# Mutating a minibinder against a dinitrogenase iron-molybdenum cofactor biosynthesis protein

Bacterial target sequence: MSIMKVAISVTKAGNDATLEMRFGRCPYFAVYDSDTQAYEWFENSGIKAASGAGTGASQALLDRGVEVVISGQFGPKAAQILNSAKVKMLLAPADLPLAETIAKWQAGNLKEYAIQRY

Starting binder sequence: SLEEFRRAFREVAKEKDARIIRRRIRRLKREAKRRGLEAEVAREFIRFLLAKGFSEEYENVADAVLHIFSQ

Folding the sequences together gives this model.
Amino acid sequence: MSIMKVAISVTKAGNDATLEMRFGRCPYFAVYDSDTQAYEWFENSGIKAASGAGTGASQALLDRGVEVVISGQFGPKAAQILNSAKVKMLLAPADLPLAETIAKWQAGNLKEYAIQRY
Amino acid sequence: SLEEFRRAFREVAKEKDARIIRRRIRRLKREAKRRGLEAEVAREFIRFLLAKGFSEEYENVADAVLHIFSQ
Repeated sequence: MSIMKVAISVTKAGNDATLEMRFGRCPYFAVYDSDTQAYEWFENSGIKAASGAGTGASQALLDRGVEVVISGQFGPKAAQILNSAKVKMLLAPADLPLAETIAKWQAGNLKEYAIQRY
Repeated sequence: SLEEFRRAFREVAKEKDARIIRRRIRRLKREAKRRGLEAEVAREFIRFLLAKGFSEEYENVADAVLHIFSQ
């Protein structure tokens, strides 16, 4: 089964976006559909939350059927939620252009986020 | 079917006893795995908890889901 949708935390909407370091507090997400090779962008409403920004971001991605997320870093609560929901978490450096980030993902060249286990 | 899992989960979410909750969540995970639906079911349970804001009313079932489906 192919991965249908990949989310990327990004600095803005548009093809010229770059990777944002923080998953829960990024201003936008780009969602790449691997079947159509098209992007859609949406504003991260979780950025406004006093607490639980990672839970809001996680909800938005799950509501969109995202199966892989690429970001510069994940907070521990967001990582727990995404891992439990079987969403793969990958790391990329901040400021990497969006197209280059997707190319690295397609080449298998992104590291997995390391989740601590008991 | 995914709706069967949603319905069963809503019944587990009404339960107060943490041990009963964990047992029932483990059973649902096993059945989901057997049907090849583990990822879909995990996402539905997490989406339910997110929609409820992970409020304290659901603390025991949230703890069970986060622990059991992370394995």

All structures and outcomes here come from computation, not from experiment.

## Round 1

Where does mutating the binder's leucine 50 to tyrosine leave it relative to the parent sequence?

Result: Far behind in predicted binding. Leu50, on helix 3, rests against the target's Thr55, Gln59 and Ile81, whereas the variant cannot be placed reliably. Tyrosine may be too bulky here.

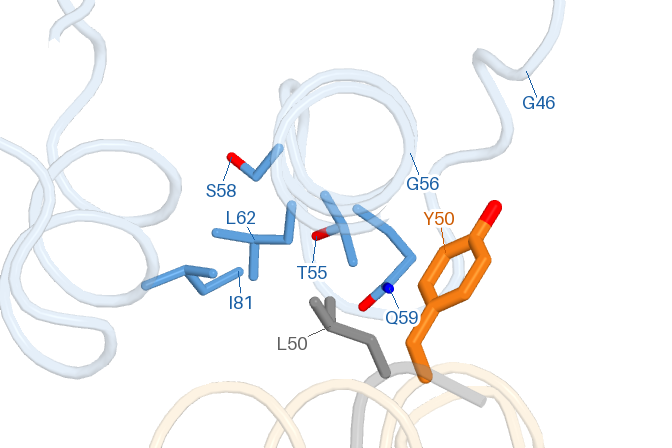
Leucine 50 (gray) to tyrosine (orange), with target residues including Thr55, Gln59 and Ile81 in blue. Each close-up shows one of several predicted models, with close polar atoms joined by dashes; the description keeps to bonds found in a majority of the models.

## Round 2

Arginine 43 to tryptophan plus leucine 50 to threonine: good or bad for binding?

Result: Bad; predicted binding drops sharply. No convincing complex emerges. Losing Arg43's salt bridge to target Glu67, losing Leu50's packing, or both could be responsible.

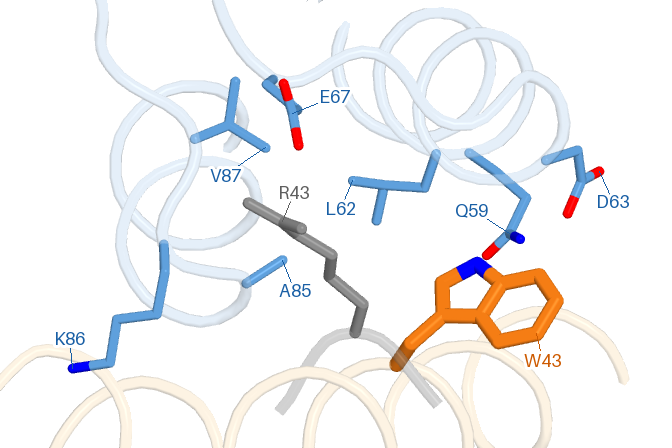
Arginine 43 to tryptophan, with target Glu67, Ala85 and Lys86.

## Round 3

How does serine 70 to glycine change affinity?

Result: It probably raises it, by prediction, and the mutation joins the parent sequence. This helix 4 position keeps its backbone hydrogen bond to target Asn83, so the hydroxyl seems dispensable. Binder Phe69 stops touching target Ser84, and the contacts leave the gain unexplained.

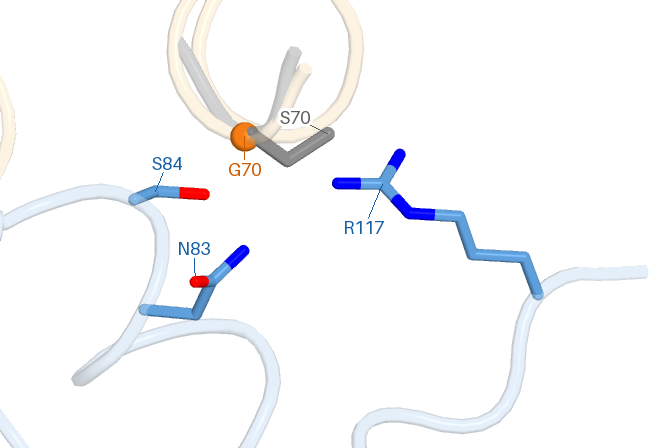
Serine 70 to glycine, with target Asn83, Ser84 and Arg117.

## Round 4

True or false: with phenylalanine 54 to methionine, the binder no longer binds as well as the parent sequence.

Result: False; predicted binding is about equal, and Phe54 stays. Either loop residue leans on target Ile81, suggesting that flexible, hydrophobic methionine can replace the ring, although binder Leu50 loses target Thr55.

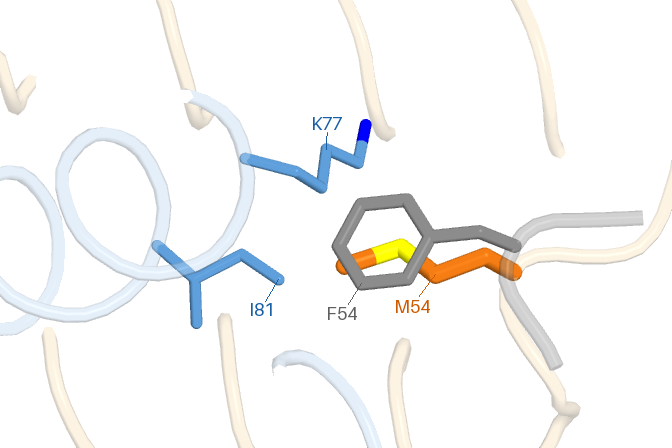
Phenylalanine 54 to methionine, with target Lys77 and Ile81.

## Round 5

Where does the alanine 42 to threonine variant stand against the parent sequence?

Result: Far behind in modelled binding. Ala42 nestles against target Ala85 and Lys86, while the variant finds no dependable fit. Threonine branches next to the backbone, which may suit this helical position poorly.

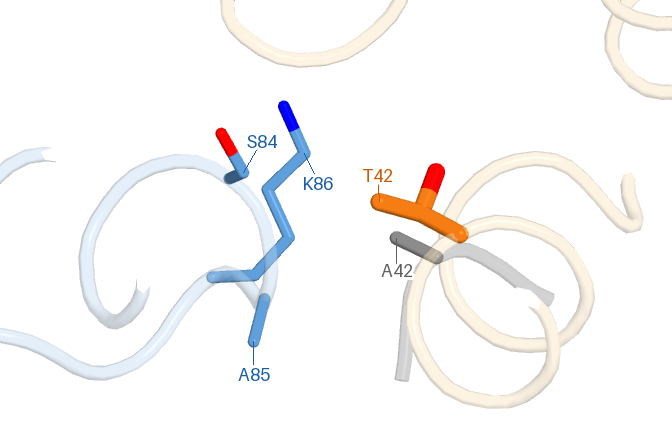
Alanine 42 to threonine, with target Ser84, Ala85 and Lys86.

## Round 6

Phenylalanine 69 to glutamate: good idea or bad idea?

Result: Bad idea; computed binding falls steeply. Phe69 makes a backbone hydrogen bond to target Lys86, but Glu69 makes no lasting contact. Hydrogen bonds from binder Arg43 and Gly70 to target Lys86 and Asn83 also disappear, though binder His67 gains one to target Gln80. The ring may help position helix 4.

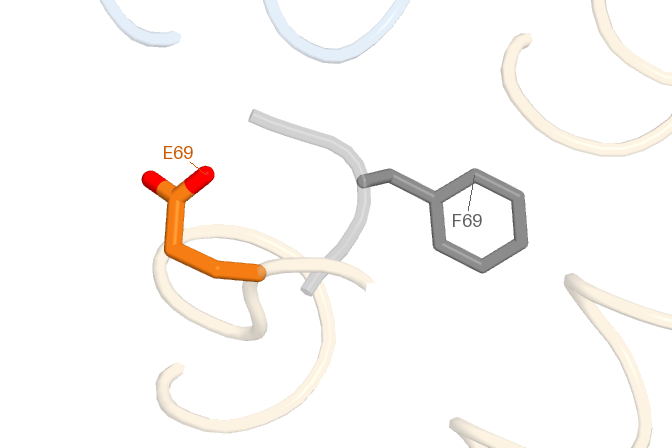
Phenylalanine 69 to glutamate, with the old binder laid onto the new pose.

## Round 7

How do alanine 42 to asparagine and glycine 70 to asparagine together change affinity?

Result: They are predicted to lower it. Asn42 adds a hydrogen bond to the target's Ser84 backbone, and Asn70 bonds to target Gln80, Asn83 and Ser84. However, binder Arg43 loses its salt bridge and its bonds to the target backbone, which may outweigh these additions.

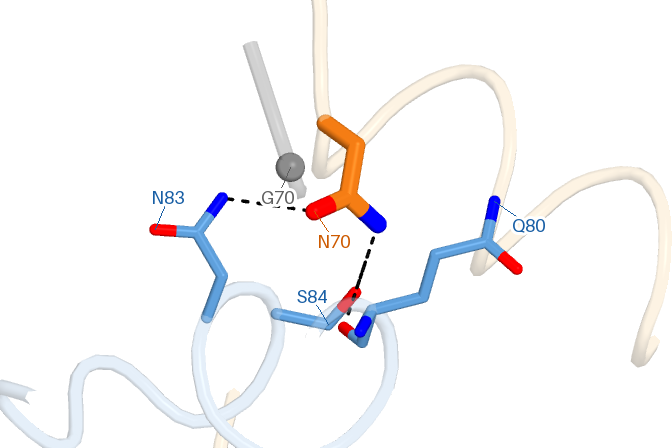
Glycine 70 to asparagine, with target Gln80, Asn83 and Ser84.

## Round 8

True or false: glutamate 44 to methionine plus alanine 62 to valine weakens binding.

Result: False; predicted binding improves, and both mutations are carried forward. Neither position, on helices 3 and 4, steadily touches the target before or after. Binder Phe54 and Phe69 gain packing against target Lys77 and Ser84, while binder Ile46 and Leu50 lose target Ser84 and Thr55. The helices may settle differently, but neither mutation can be credited alone.

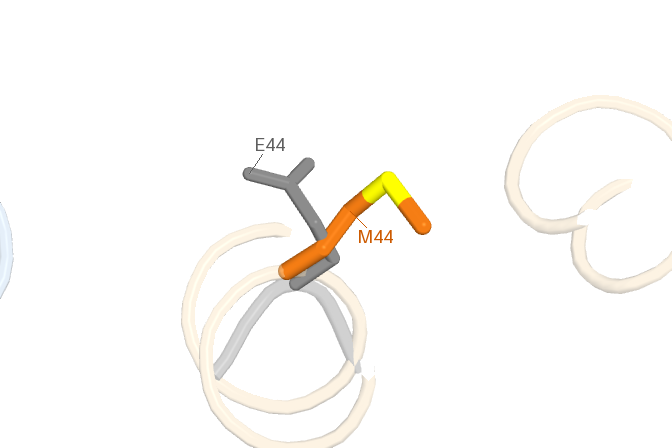
Glutamate 44 to methionine, with no target residue close enough to draw.

## Round 9

Where does phenylalanine 54 to isoleucine place the binder relative to the parent sequence?

Result: Behind in predicted binding. Phe54 lies against target Lys77 and Ile81, whereas Ile54 only grazes target Thr55. Binder Arg43 gains packing against target Glu67, but isoleucine seems to lack the reach of phenylalanine or methionine.

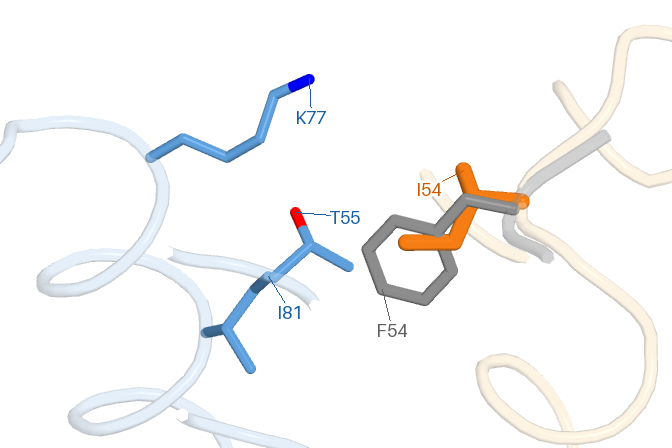
Phenylalanine 54 to isoleucine, with target Thr55, Lys77 and Ile81.

## Round 10

Phenylalanine 54 to isoleucine with leucine 66 to asparagine: good or bad for binding?

Result: Bad; expected binding plunges. No credible bound arrangement is found. Leu66 covers target Gln80 and Ile81, and since Ile54 alone costs less, polar asparagine probably adds damage by removing hydrophobic packing.

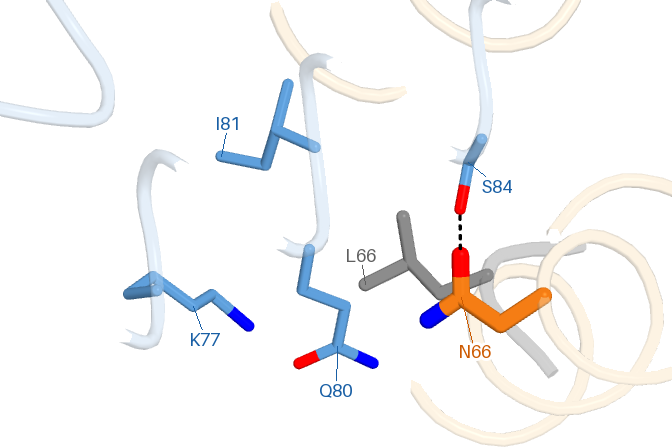
Leucine 66 to asparagine, with target Gln80, Ile81 and Ser84.

## Round 11

How does leucine 50 to phenylalanine plus alanine 51 to glutamate change affinity?

Result: Predicted affinity falls greatly. Leu50 touches target Gln59, and Phe50 adds target Thr55, Ser58 and Leu62, while Glu51 loses alanine's faint contact with Gln59. Binder Arg47 and Phe54 lose packing against target Leu62 and Lys77. The ring may displace its neighbours, though glutamate could also contribute.

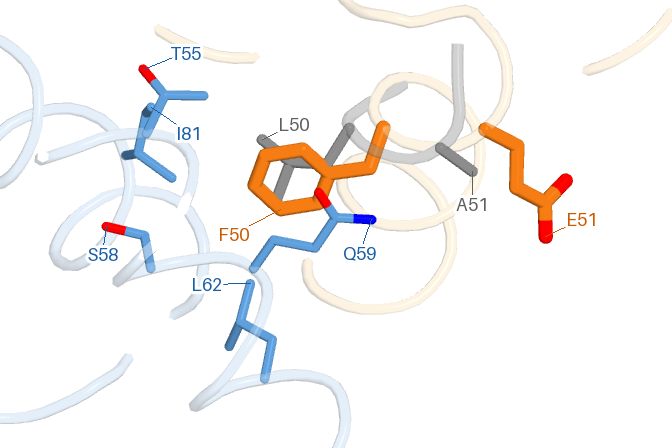
Leucine 50 to phenylalanine and alanine 51 to glutamate, with target Thr55, Ser58, Gln59 and Leu62.

## Round 12

True or false: with arginine 43 to tyrosine, the binder falls short of the parent sequence.

Result: True; it is predicted to bind less well. Arg43 pairs with target Glu67 and hydrogen-bonds to the backbone of target Ala85 and Lys86. Tyr43 instead bonds to the backbone of target Leu62 and Val66 and packs nearby, which apparently cannot replace the charged network.

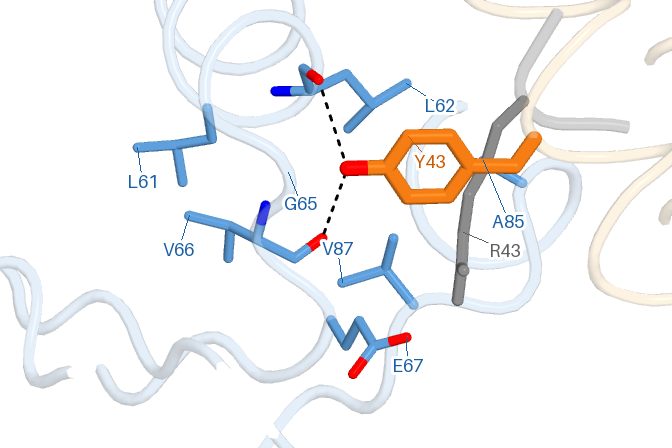
Arginine 43 to tyrosine, with target Leu62, Val66 and Glu67.

## Round 13

Where does the alanine 13 to leucine variant stand against the parent sequence?

Result: Ahead in predicted binding, so it becomes the parent sequence. Neither residue at this helix 1 position steadily contacts the target, though binder Ile46 trades target Leu62 for Ser84. Leucine might firm up the binder's fold, but the contacts do not establish a cause.

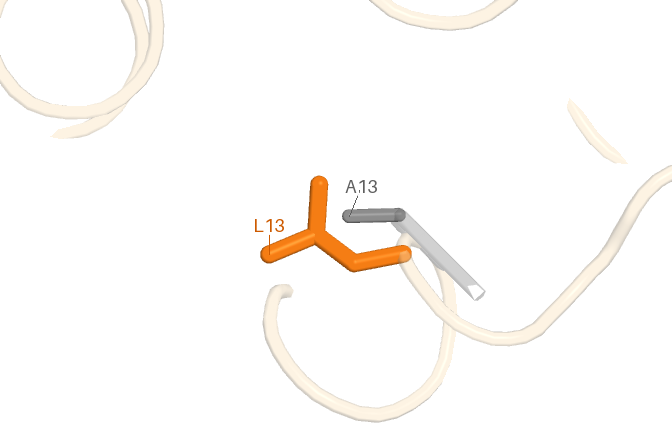
Alanine 13 to leucine, with no target residue close enough to draw.

## Round 14

Leucine 66 to methionine: good idea or bad idea?

Result: Bad idea; modelled binding drops a long way. Met66 retains the packing against target Gln80 and Ile81 and the backbone hydrogen bond to target Ser84. Binder Phe54 and Phe69 lose target Thr55 and Ser84, which hardly explains so large a drop.

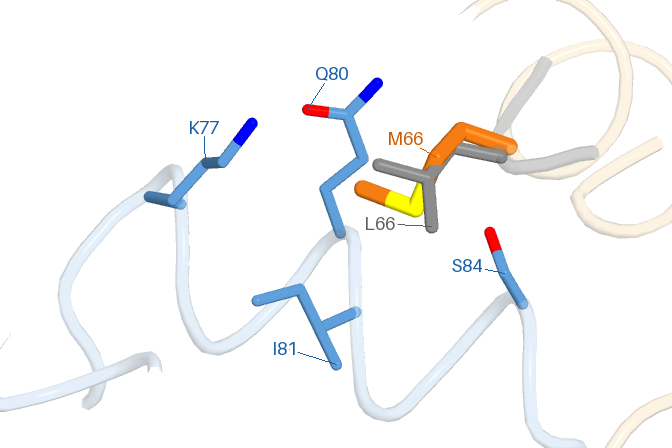
Leucine 66 to methionine, with target Gln80, Ile81 and Ser84.

## Round 15

How does arginine 19 to serine change affinity?

Result: Predicted affinity is about unchanged, and Arg19 stays. This helix 2 position has no persistent target contact with either side chain, which probably explains its tolerance.

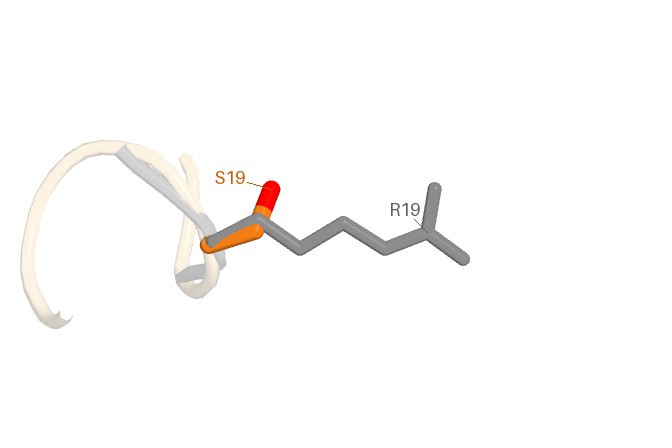
Arginine 19 to serine, with no target residue close enough to draw.

## Round 16

True or false: alanine 39 to tyrosine plus arginine 47 to aspartate weakens binding.

Result: True; computed binding is much weaker. The variant has no trustworthy placement. In the parent sequence, Ala39 touches target Lys86 and Arg47 forms a salt bridge with target Asp63. Aspartate may repel Asp63 and tyrosine may crowd Lys86, but their effects cannot be separated.

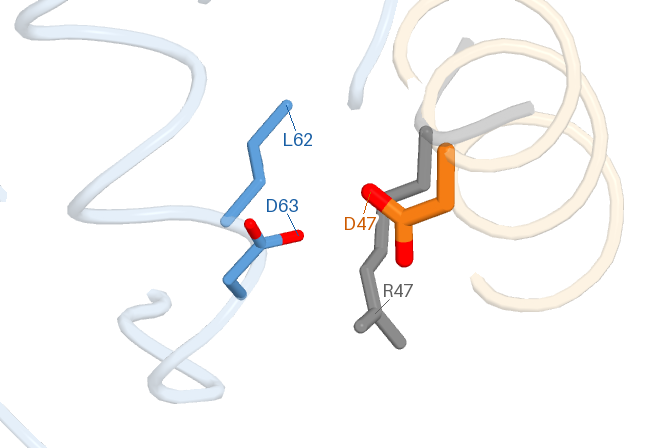
Arginine 47 to aspartate, laid onto the earlier design's pose, with target Leu62 and Asp63.

## Round 17

Where does leucine 50 to alanine leave the binder relative to the parent sequence?

Result: Far behind in expected binding. Leu50 rests on target Gln59, while the variant yields no reliable complex. Variants with larger and smaller residues here all fare poorly, suggesting that leucine's size and shape matter.

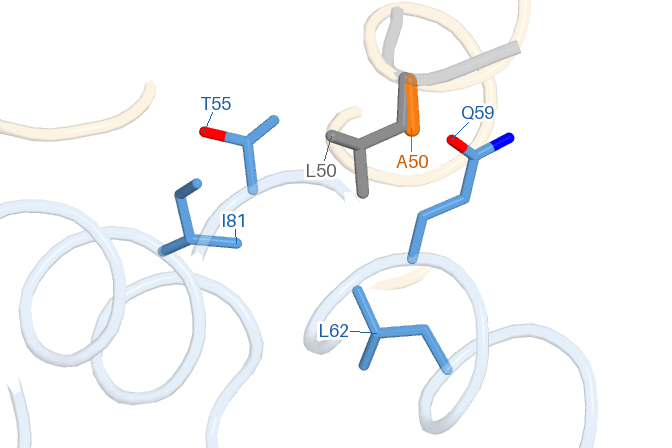
Leucine 50 to alanine, with target Thr55, Gln59, Leu62 and Ile81.

## Round 18

Arginine 47 to leucine: good or bad for binding?

Result: Bad; predicted binding drops. Leu47 still touches target Leu62 but loses arginine's packing and salt bridge with target Asp63, and binder Phe54 loses target Thr55. Hydrophobic contact alone seems insufficient beside this acidic residue.

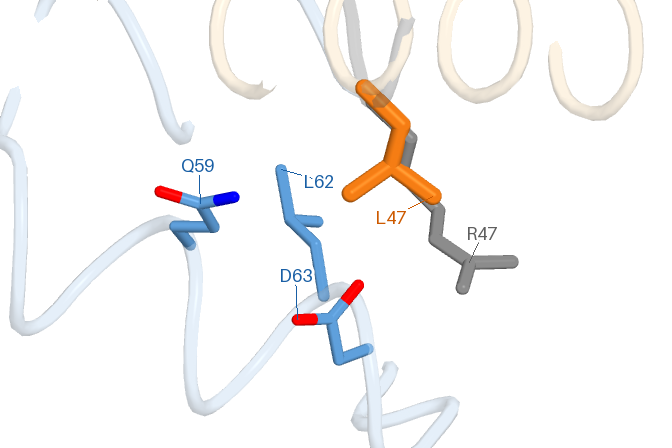
Arginine 47 to leucine, with target Gln59, Leu62 and Asp63.

## Round 19

How does leucine 66 to isoleucine change affinity?

Result: It is expected to lower it. Ile66 keeps contact with target Gln80 but loses target Ile81 and the backbone hydrogen bond to target Ser84. As with methionine, being hydrophobic appears insufficient without leucine's shape.

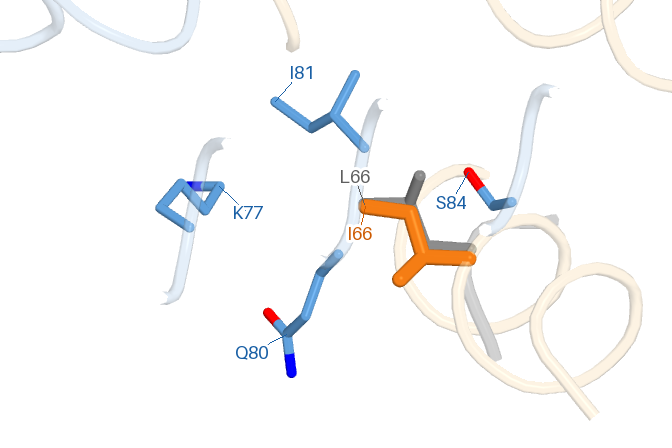
Leucine 66 to isoleucine, with target Gln80, Ile81 and Ser84.

## What this target wants from a binder

The best design combines serine 70 to glycine, glutamate 44 to methionine, alanine 62 to valine and alanine 13 to leucine. It has a confidently modelled interface and is predicted to bind far better than the starting design.

Final sequence: SLEEFRRAFREVLKEKDARIIRRRIRRLKREAKRRGLEAEVARMFIRFLLAKGFSEEYENVVDAVLHIFGQ

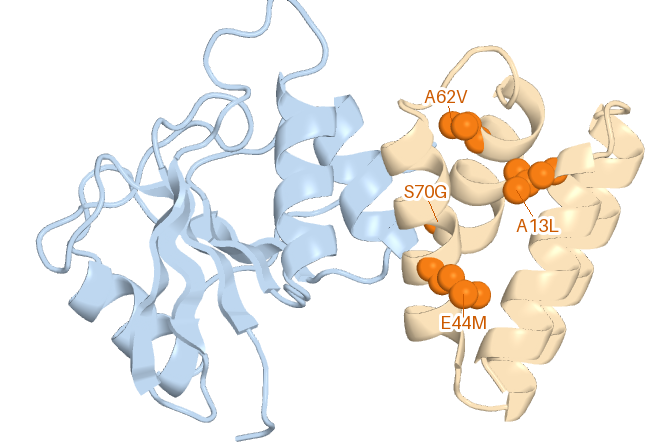
The final complex, with the target pale blue, the binder pale orange and the mutated side chains as orange spheres.

The predictions favor arginines at binder positions 43 and 47, pairing with target Glu67 and Asp63. They favor leucine at 50, against target Gln59, and at 66, against target Gln80 and Ile81. Binder position 54 suits a long hydrophobic side chain, phenylalanine or methionine, that reaches target Ile81. Along target residues 83 to 86, the preferred binder keeps Ala42, Phe69 and Gly70. Its Glu38, Ala39 and Ile46 also contact that stretch but are not tested individually.

The predictions disfavor resizing Leu50, reshaping Leu66, removing either interface arginine, or placing threonine at 42, isoleucine at 54 or glutamate at 69. Extra contacts do not appear to pay when they displace existing ones. The modelled gains come from keeping the main interface residues while trimming position 70 and adding hydrophobic side chains at positions that make no steady target contact.